# A nanobody interface with ATP synthase subunit delta

The starting design is a 126-residue nanobody that sits against a largely helical surface of its target, ATP synthase subunit delta from Oscillibacter sp. All structures and outcomes described here are computed, and none is measured.

Target sequence: MKDAAKIYGEALYELARSEELDGQLLPQLRGAAELLTGAPEYQYILSSPAISKAERTGLLDQAFSGQVHPYVLNFMKILCEAGAIRLLPGCLRSYERRYDQDHNILKARAVTAVEMTQEQQEALRQKLSAVTGKTIRLTCRTDPDCLGGVRVEMDGQRLDGTVRRHLEDMNDLLSKAVF

Starting design: QVQLQESGGGLVQAGGSLRLSCAASGNISRILTMGWYRQAPGKERELVASIDLDGRTKYADSVKGRFTISRDNAKNTVYLQMNSLKPEDTAVYYCAARVLIVRPGIIRRAKTYDYWGQGTQVTVSS

Predicted complex (target, then binder):
Amino acid sequence: MKDAAKIYGEALYELARSEELDGQLLPQLRGAAELLTGAPEYQYILSSPAISKAERTGLLDQAFSGQVHPYVLNFMKILCEAGAIRLLPGCLRSYERRYDQDHNILKARAVTAVEMTQEQQEALRQKLSAVTGKTIRLTCRTDPDCLGGVRVEMDGQRLDGTVRRHLEDMNDLLSKAVF
Amino acid sequence: QVQLQESGGGLVQAGGSLRLSCAASGNISRILTMGWYRQAPGKERELVASIDLDGRTKYADSVKGRFTISRDNAKNTVYLQMNSLKPEDTAVYYCAARVLIVRPGIIRRAKTYDYWGQGTQVTVSS
């Protein structure tokens, strides 16, 4: 259930933040989610009704003990006992959303018809940072159907009307620019 | 640390039947696929039948319709029912298991069958 993933992920984030571990745990949680996503057989075995708590603990320990902070490992054990290990990617998304909010990070995607050079990408990142007042994590994608210039997409942020208008103006100007 | 023990081999007349069993023990929770291989004298070992974790089976063309692989998860045992046996089925039959490798930072399917039984002789007389 998607609401459950949000609850679990935010709970882990609050614990991590209270102990100033939030930056440390994020890449570990990301790595764990990637390993699980790439291992459907592992998830199947962990979810088996026939497997005991000791067997689940052992399988999780074998893959993750010494690889992640005990809070991440215990978090996975809690999910596993609740039959919710498949929620780990959603938990990561909720944790990361909170991390980005508290650290003034804004993820943005630039879509262009032609691949931008490194200099163009950095200039765009700096401009977006100046307009939003945030640290920009920019990813770039090409789309042959994109009209000339660049379109900027941003996920899940609350922006005031002034910032939104500046971004709309920037999109208009960038659509006219030659890169 | 998976051990495999075959049983059920023997001498049988052409047209007859045998049922092979393979009992798995040890650290069996990571077993993904169990299979039967056979090796006739002077020939390479070949897959006869396999059954994976979700019950999907594969058979060599030479045994389709005659052999049936099945799995009893409660007993951790895999069976090969061999019907309509022919002299060319004469071989040593090996049980094999392929496992999920779980190590620090690594979770992956083993590329090969890493665990093998000692083999059981099946001889089909004309």

Numbering runs sequentially along each chain and follows no antibody scheme. The binder's CDR3 loop supplies most of the interface. Its I107 lies among target L35, A39, Y42, A63 and F64, its L100 meets target E41 and Y42, and its V102 meets target Y42, Q62 and A63. Binder P104 rests on target Q67, G105 makes a main-chain hydrogen bond with target A63, and R109 forms a salt bridge with target E41. From CDR1, R30 reaches target L59 and Q62 and L32 covers target E41, while L53 of CDR2 touches target Y44.

Each candidate is made from, and compared with, the best design so far, called the reference.

## CDR1 and its partners in the other loops

Swapping R to Y at position 30, R to N at position 103 and P to T at position 104 should make binding far weaker. In the reference, R30 lies along target L59 and hydrogen-bonds to Q62, P104 meets target Q67, and R103 only grazes the surface. A rigid aromatic ring may not reproduce arginine's bond, and losing proline may loosen CDR3, but the candidate has no reliable bound structure against which to check either idea.

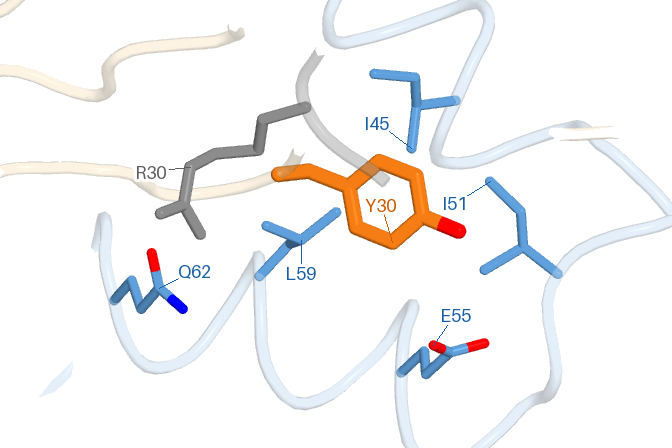
R to Y at position 30 near target L59 and Q62, with the old side chain gray, the new one orange and target residues blue. Throughout, dashed lines are the polar contacts of just the one model drawn; the description keeps to bonds found in a majority of the models.

For the candidate with R to K at position 30 and L to D at position 32, predicted affinity falls sharply. Its placement on the target is uncertain. Lysine keeps the charge of R30, though not its hydrogen-bonding geometry, and aspartate puts an acid where leucine covers target E41, so repulsion is a plausible contributor.

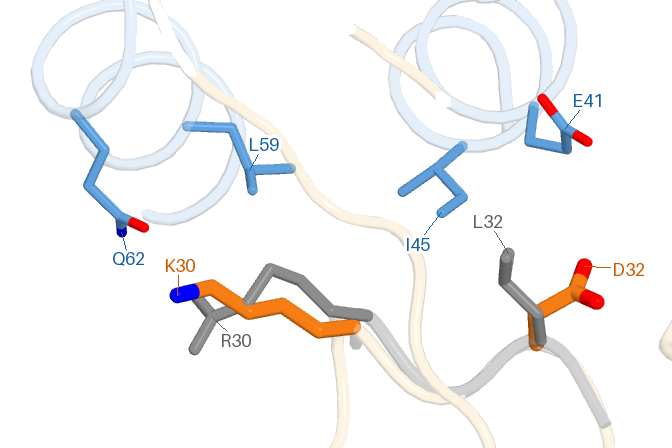
R to K at position 30 and L to D at position 32, overlaid on the reference pose near target E41, L59 and Q62.

The prediction for L to E at position 32, L to N at position 53 and L to F at position 100 is that binding is down by a wide margin. These leucines together cover target E41, Y42 and Y44, and no dependable pose emerges without them. A like charge near E41, a less hydrophobic partner for Y44 and added bulk near Y42 could each be costly.

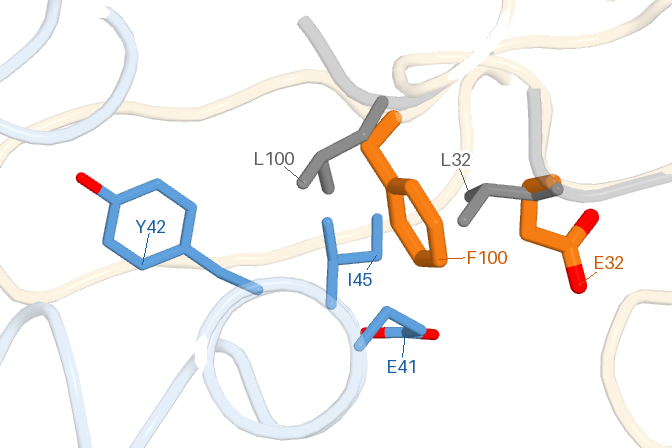
L to F at position 100 and L to E at position 32, overlaid on the reference pose near target E41, Y42 and I45.

The pairing of R to N at position 30 with G to A at position 105 is predicted to underperform the reference badly. The new contacts cannot be established. Asparagine is probably too short to span target L59 and Q62, and alanine may disturb the backbone shape that lets G105 bond to target A63.

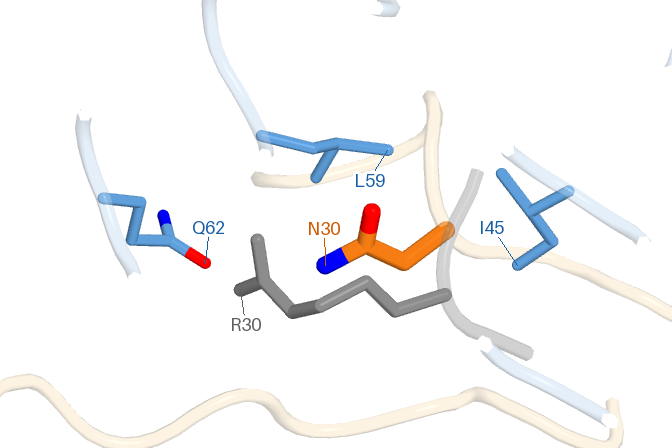
R to N at position 30, with target I45, L59 and Q62.

All told, the candidate with R to S at position 30, L to F at position 53 and R to P at position 109 is expected to bind far more weakly. S30 only brushes target Y42, L59 and Q62, losing the hydrogen bond. F53 leaves target Y44 for I45, I51 and L59, and P109 gives up the salt bridge for a glancing contact with target E34. The new hydrophobic packing apparently cannot repay these losses.

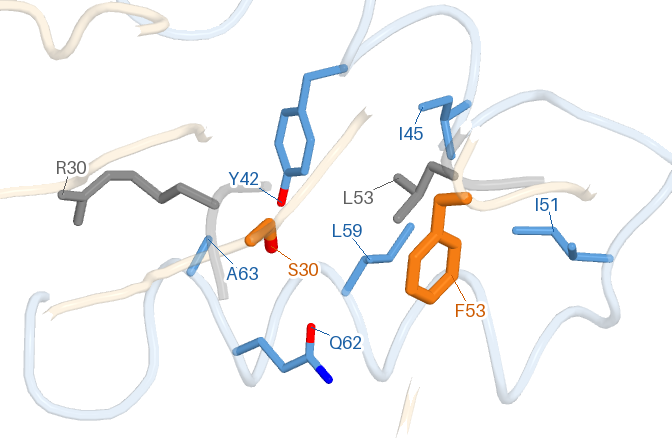
L to F at position 53 and R to S at position 30 near target I45, I51, L59 and Q62, with the old binder overlaid on the new pose.

## CDR3 and the surface around target Y42

With L to M at position 32, G to V at position 105 and I to M at position 107, modelled binding is greatly diminished. No trustworthy complex results. Methionine is hydrophobic but more flexible than the residues it replaces at target E41 and in the L35 patch, while valine may strain the backbone beside target A63.

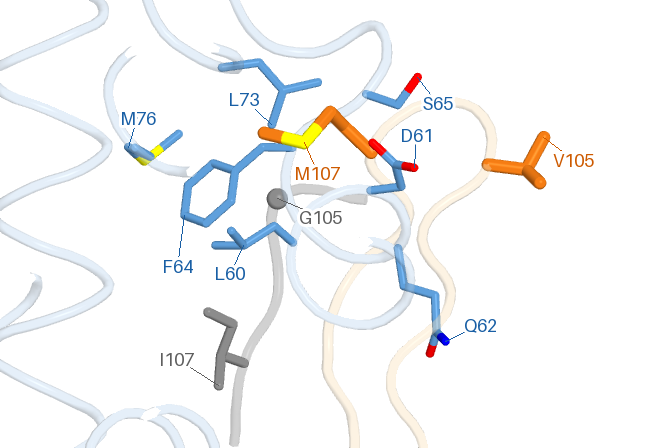
I to M at position 107 and G to V at position 105, overlaid on the reference pose with target Q62, F64 and S65.

Introducing I to V at position 107 and R to S at position 109 should make binding tighter. The smaller V107 keeps target L35, A39 and Y42 but no longer reaches A63 or F64. S109 hydrogen-bonds to target E41, and binder R98 takes over the salt bridge, although binder V102 loses its contact with target Y42. The richer polar network around E41 may explain the gain, but neither swap is tested alone. Both are carried forward in the new reference.

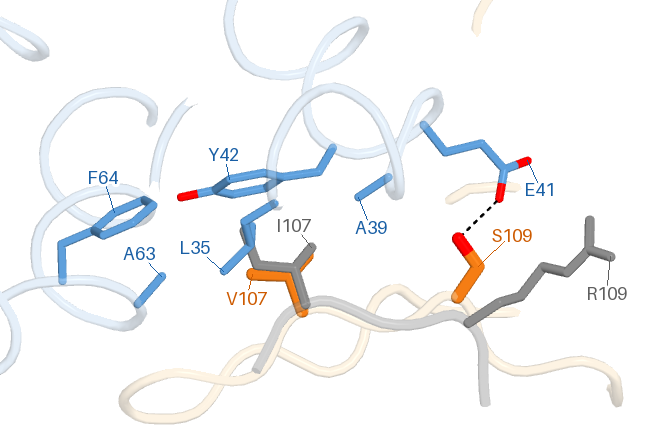
I to V at position 107 and R to S at position 109, with target L35, A39, E41 and Y42.

For L to W at position 100, V to S at position 102 and R to P at position 103, computed affinity drops steeply. In the reference, L100 fits against target Y42 and I45, and V102 against target Q62 and A63. Tryptophan may crowd its site, serine offers less nonpolar surface, and proline constrains the loop, though no credible pose distinguishes these effects.

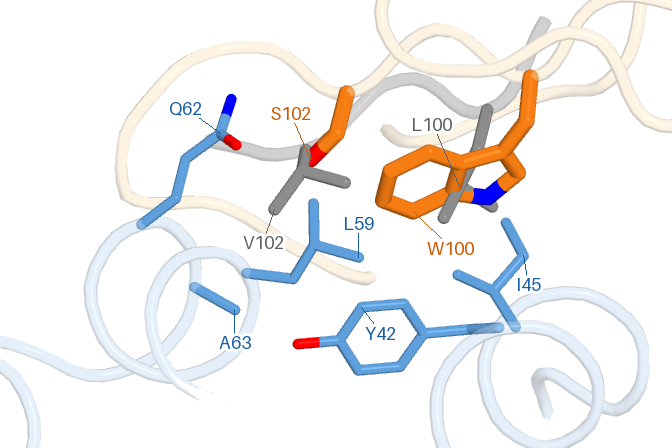
L to W at position 100 and V to S at position 102, with target Y42, I45, Q62 and A63.

The call for R to Q at position 98 and V to T at position 102 is that predicted binding is far lower. The candidate cannot be placed with confidence. Neutral glutamine cannot keep the salt bridge to target E41, and threonine, though shaped like valine, brings a hydroxyl that may be costly to bury against target Q62 and A63.

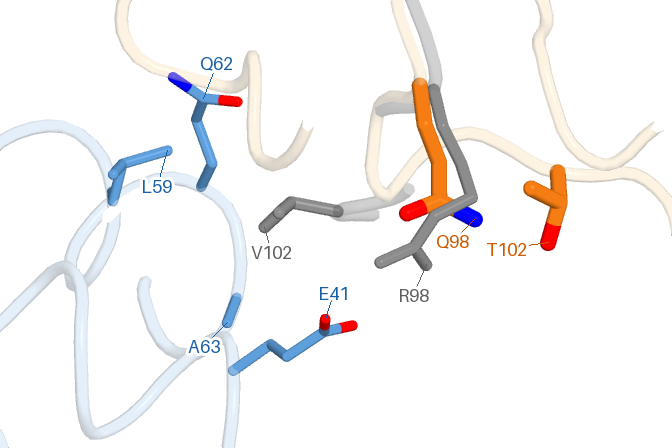
V to T at position 102 and R to Q at position 98, overlaid on the reference pose near target E41, Q62 and A63.

## Around the target acids E55 and E41

The set of S to D at position 29, L to R at position 53 and D to E at position 54 is predicted to underperform the reference. D29 still touches target E55, as serine does, but now brings like charges together. R53 keeps leucine's contact with target I45 and loses Y44, while E54 preserves aspartate's contact with target Y44. Repulsion and lost packing are the likely costs.

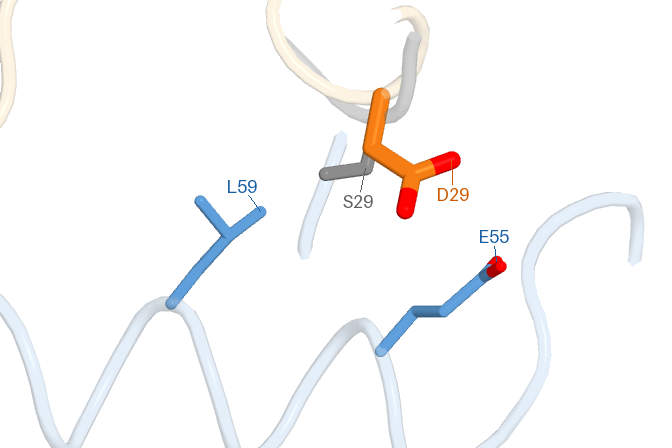
S to D at position 29, with target E55 and L59.

Taken together, S to T at position 29, L to Y at position 32 and G to N at position 105 give a candidate expected to bind much more weakly. Its bound arrangement is unresolved. Threonine is a modest change beside target E55, so suspicion falls more on the large ring near target E41 and the loss of glycine at the bond to target A63.

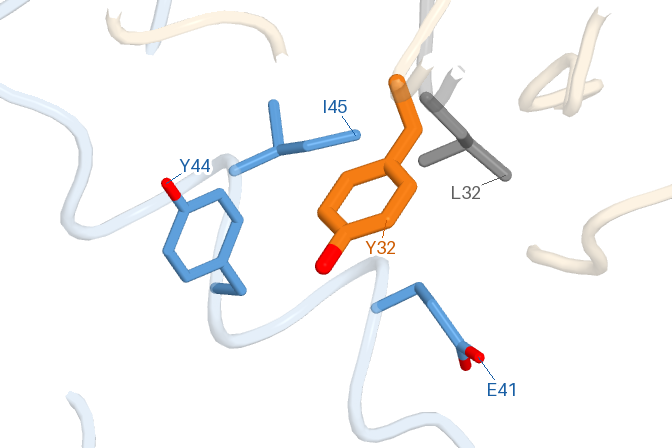
L to Y at position 32, with target E41, Y44 and I45.

With L to K at position 32, G to V at position 105 and S to H at position 109, predicted binding is severely diminished. Lysine might seem a natural partner for target E41, yet no convincing pose appears. The swaps replace both the leucine that covers E41 and the serine that bonds to it, and they again remove G105, so lysine cannot be judged separately.

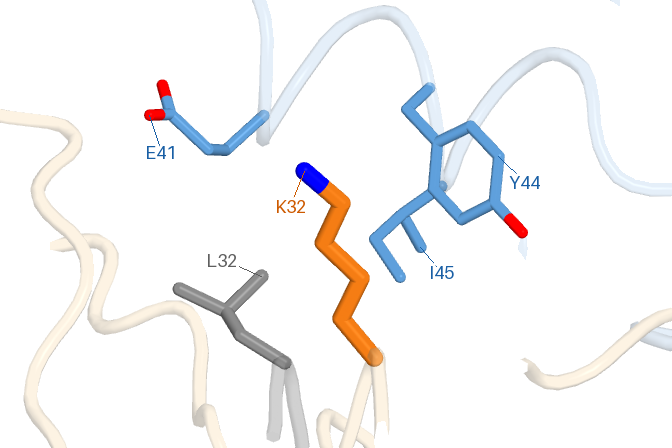
L to K at position 32, with target E41, Y44 and I45.

## The CDR3 tip and its flanks

Swapping R to K at position 103 and P to I at position 104 should leave binding far weaker. R103 only skims target Q62 and A63, and lysine retains its charge. Losing the proline that meets target Q67, and probably shapes the turn, seems the likelier cause, although there is no reliable structure to support this.

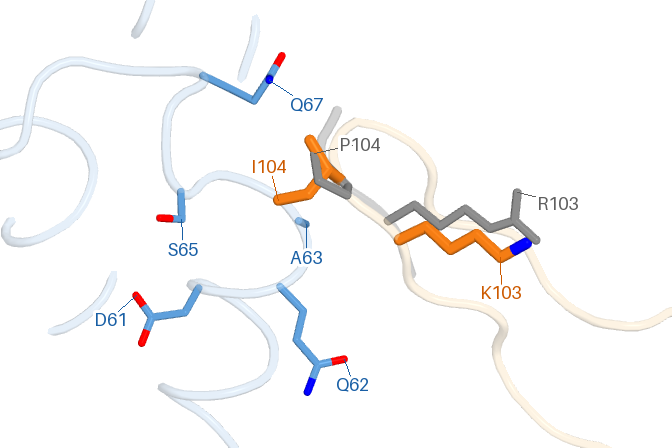
P to I at position 104 and R to K at position 103, with target Q62, A63 and Q67.

For the candidate with L to I at position 32, R to Q at position 103 and S to N at position 109, predicted affinity rises. I32 still covers target E41, Q103 remains peripheral, and N109 both hydrogen-bonds to E41 and lies against it. Elsewhere, binder S29 moves from target E55 to I51, and binder L53 gains contact with E41 and a backbone hydrogen bond to target Y44. This closer fit appears to outweigh the loss of the binder's R98 salt bridge. No swap can be credited singly, and all three pass into the new reference.

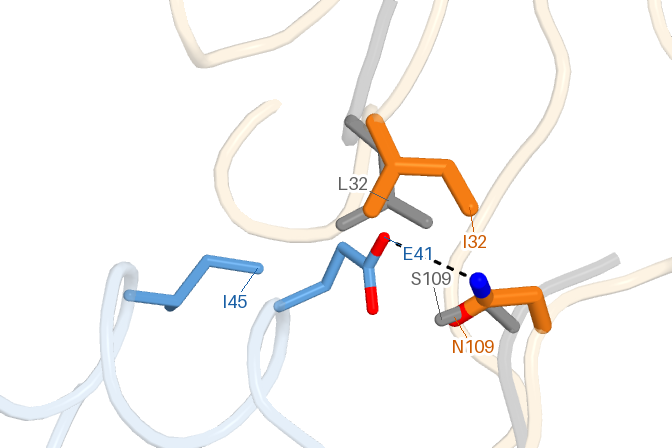
L to I at position 32 and S to N at position 109, with target E41 and I45.

The prediction for L to S at position 100, G to L at position 105 and N to K at position 109 is that binding is sharply down. The pose is uncertain. Serine is unlikely to replace leucine against target Y42 and I45, leucine may distort the turn at target A63, and lysine, despite its complementary charge, may not reproduce asparagine's fit at target E41.

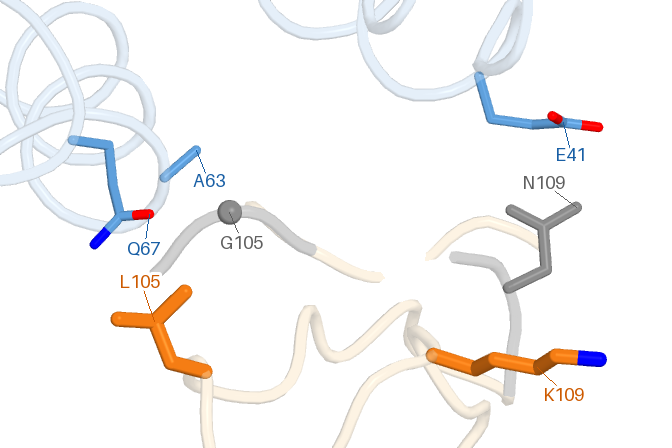
G to L at position 105 and N to K at position 109, overlaid on the reference pose near target E41, A63 and Q67.

## The interface as a whole

The best design, predicted to bind more strongly than the start, carries L to I at position 32, R to Q at position 103, I to V at position 107 and R to N at position 109.

Final design: QVQLQESGGGLVQAGGSLRLSCAASGNISRIITMGWYRQAPGKERELVASIDLDGRTKYADSVKGRFTISRDNAKNTVYLQMNSLKPEDTAVYYCAARVLIVQPGIVRNAKTYDYWGQGTQVTVSS

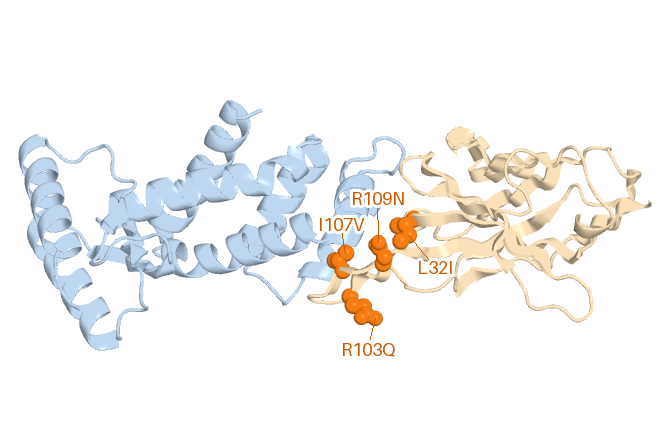
The final complex, with the target pale blue, the binder pale orange and side chains that differ from the start as orange spheres.

The predictions favor moderately sized aliphatic side chains on the binder: V107 against target L35, A39 and Y42, L100 against Y42 and I45, V102 against Y42, Q62 and A63, and L53 against E41, Y44 and I45. At target E41 they favor nonpolar cover from binder I32 and a compact, neutral hydrogen-bonding partner at position 109, with no salt bridge required. They also favor keeping binder R30 along target L59, P104 at target Q67 and G105 at the backbone bond to target A63, whereas position 103 can do without its charge.

Because the swaps always come in groups, the cautions are inferences. The predictions count against acids facing target E41 or E55, aromatic or polar replacements for the aliphatic contacts, and changes to the proline and glycine of the CDR3 turn.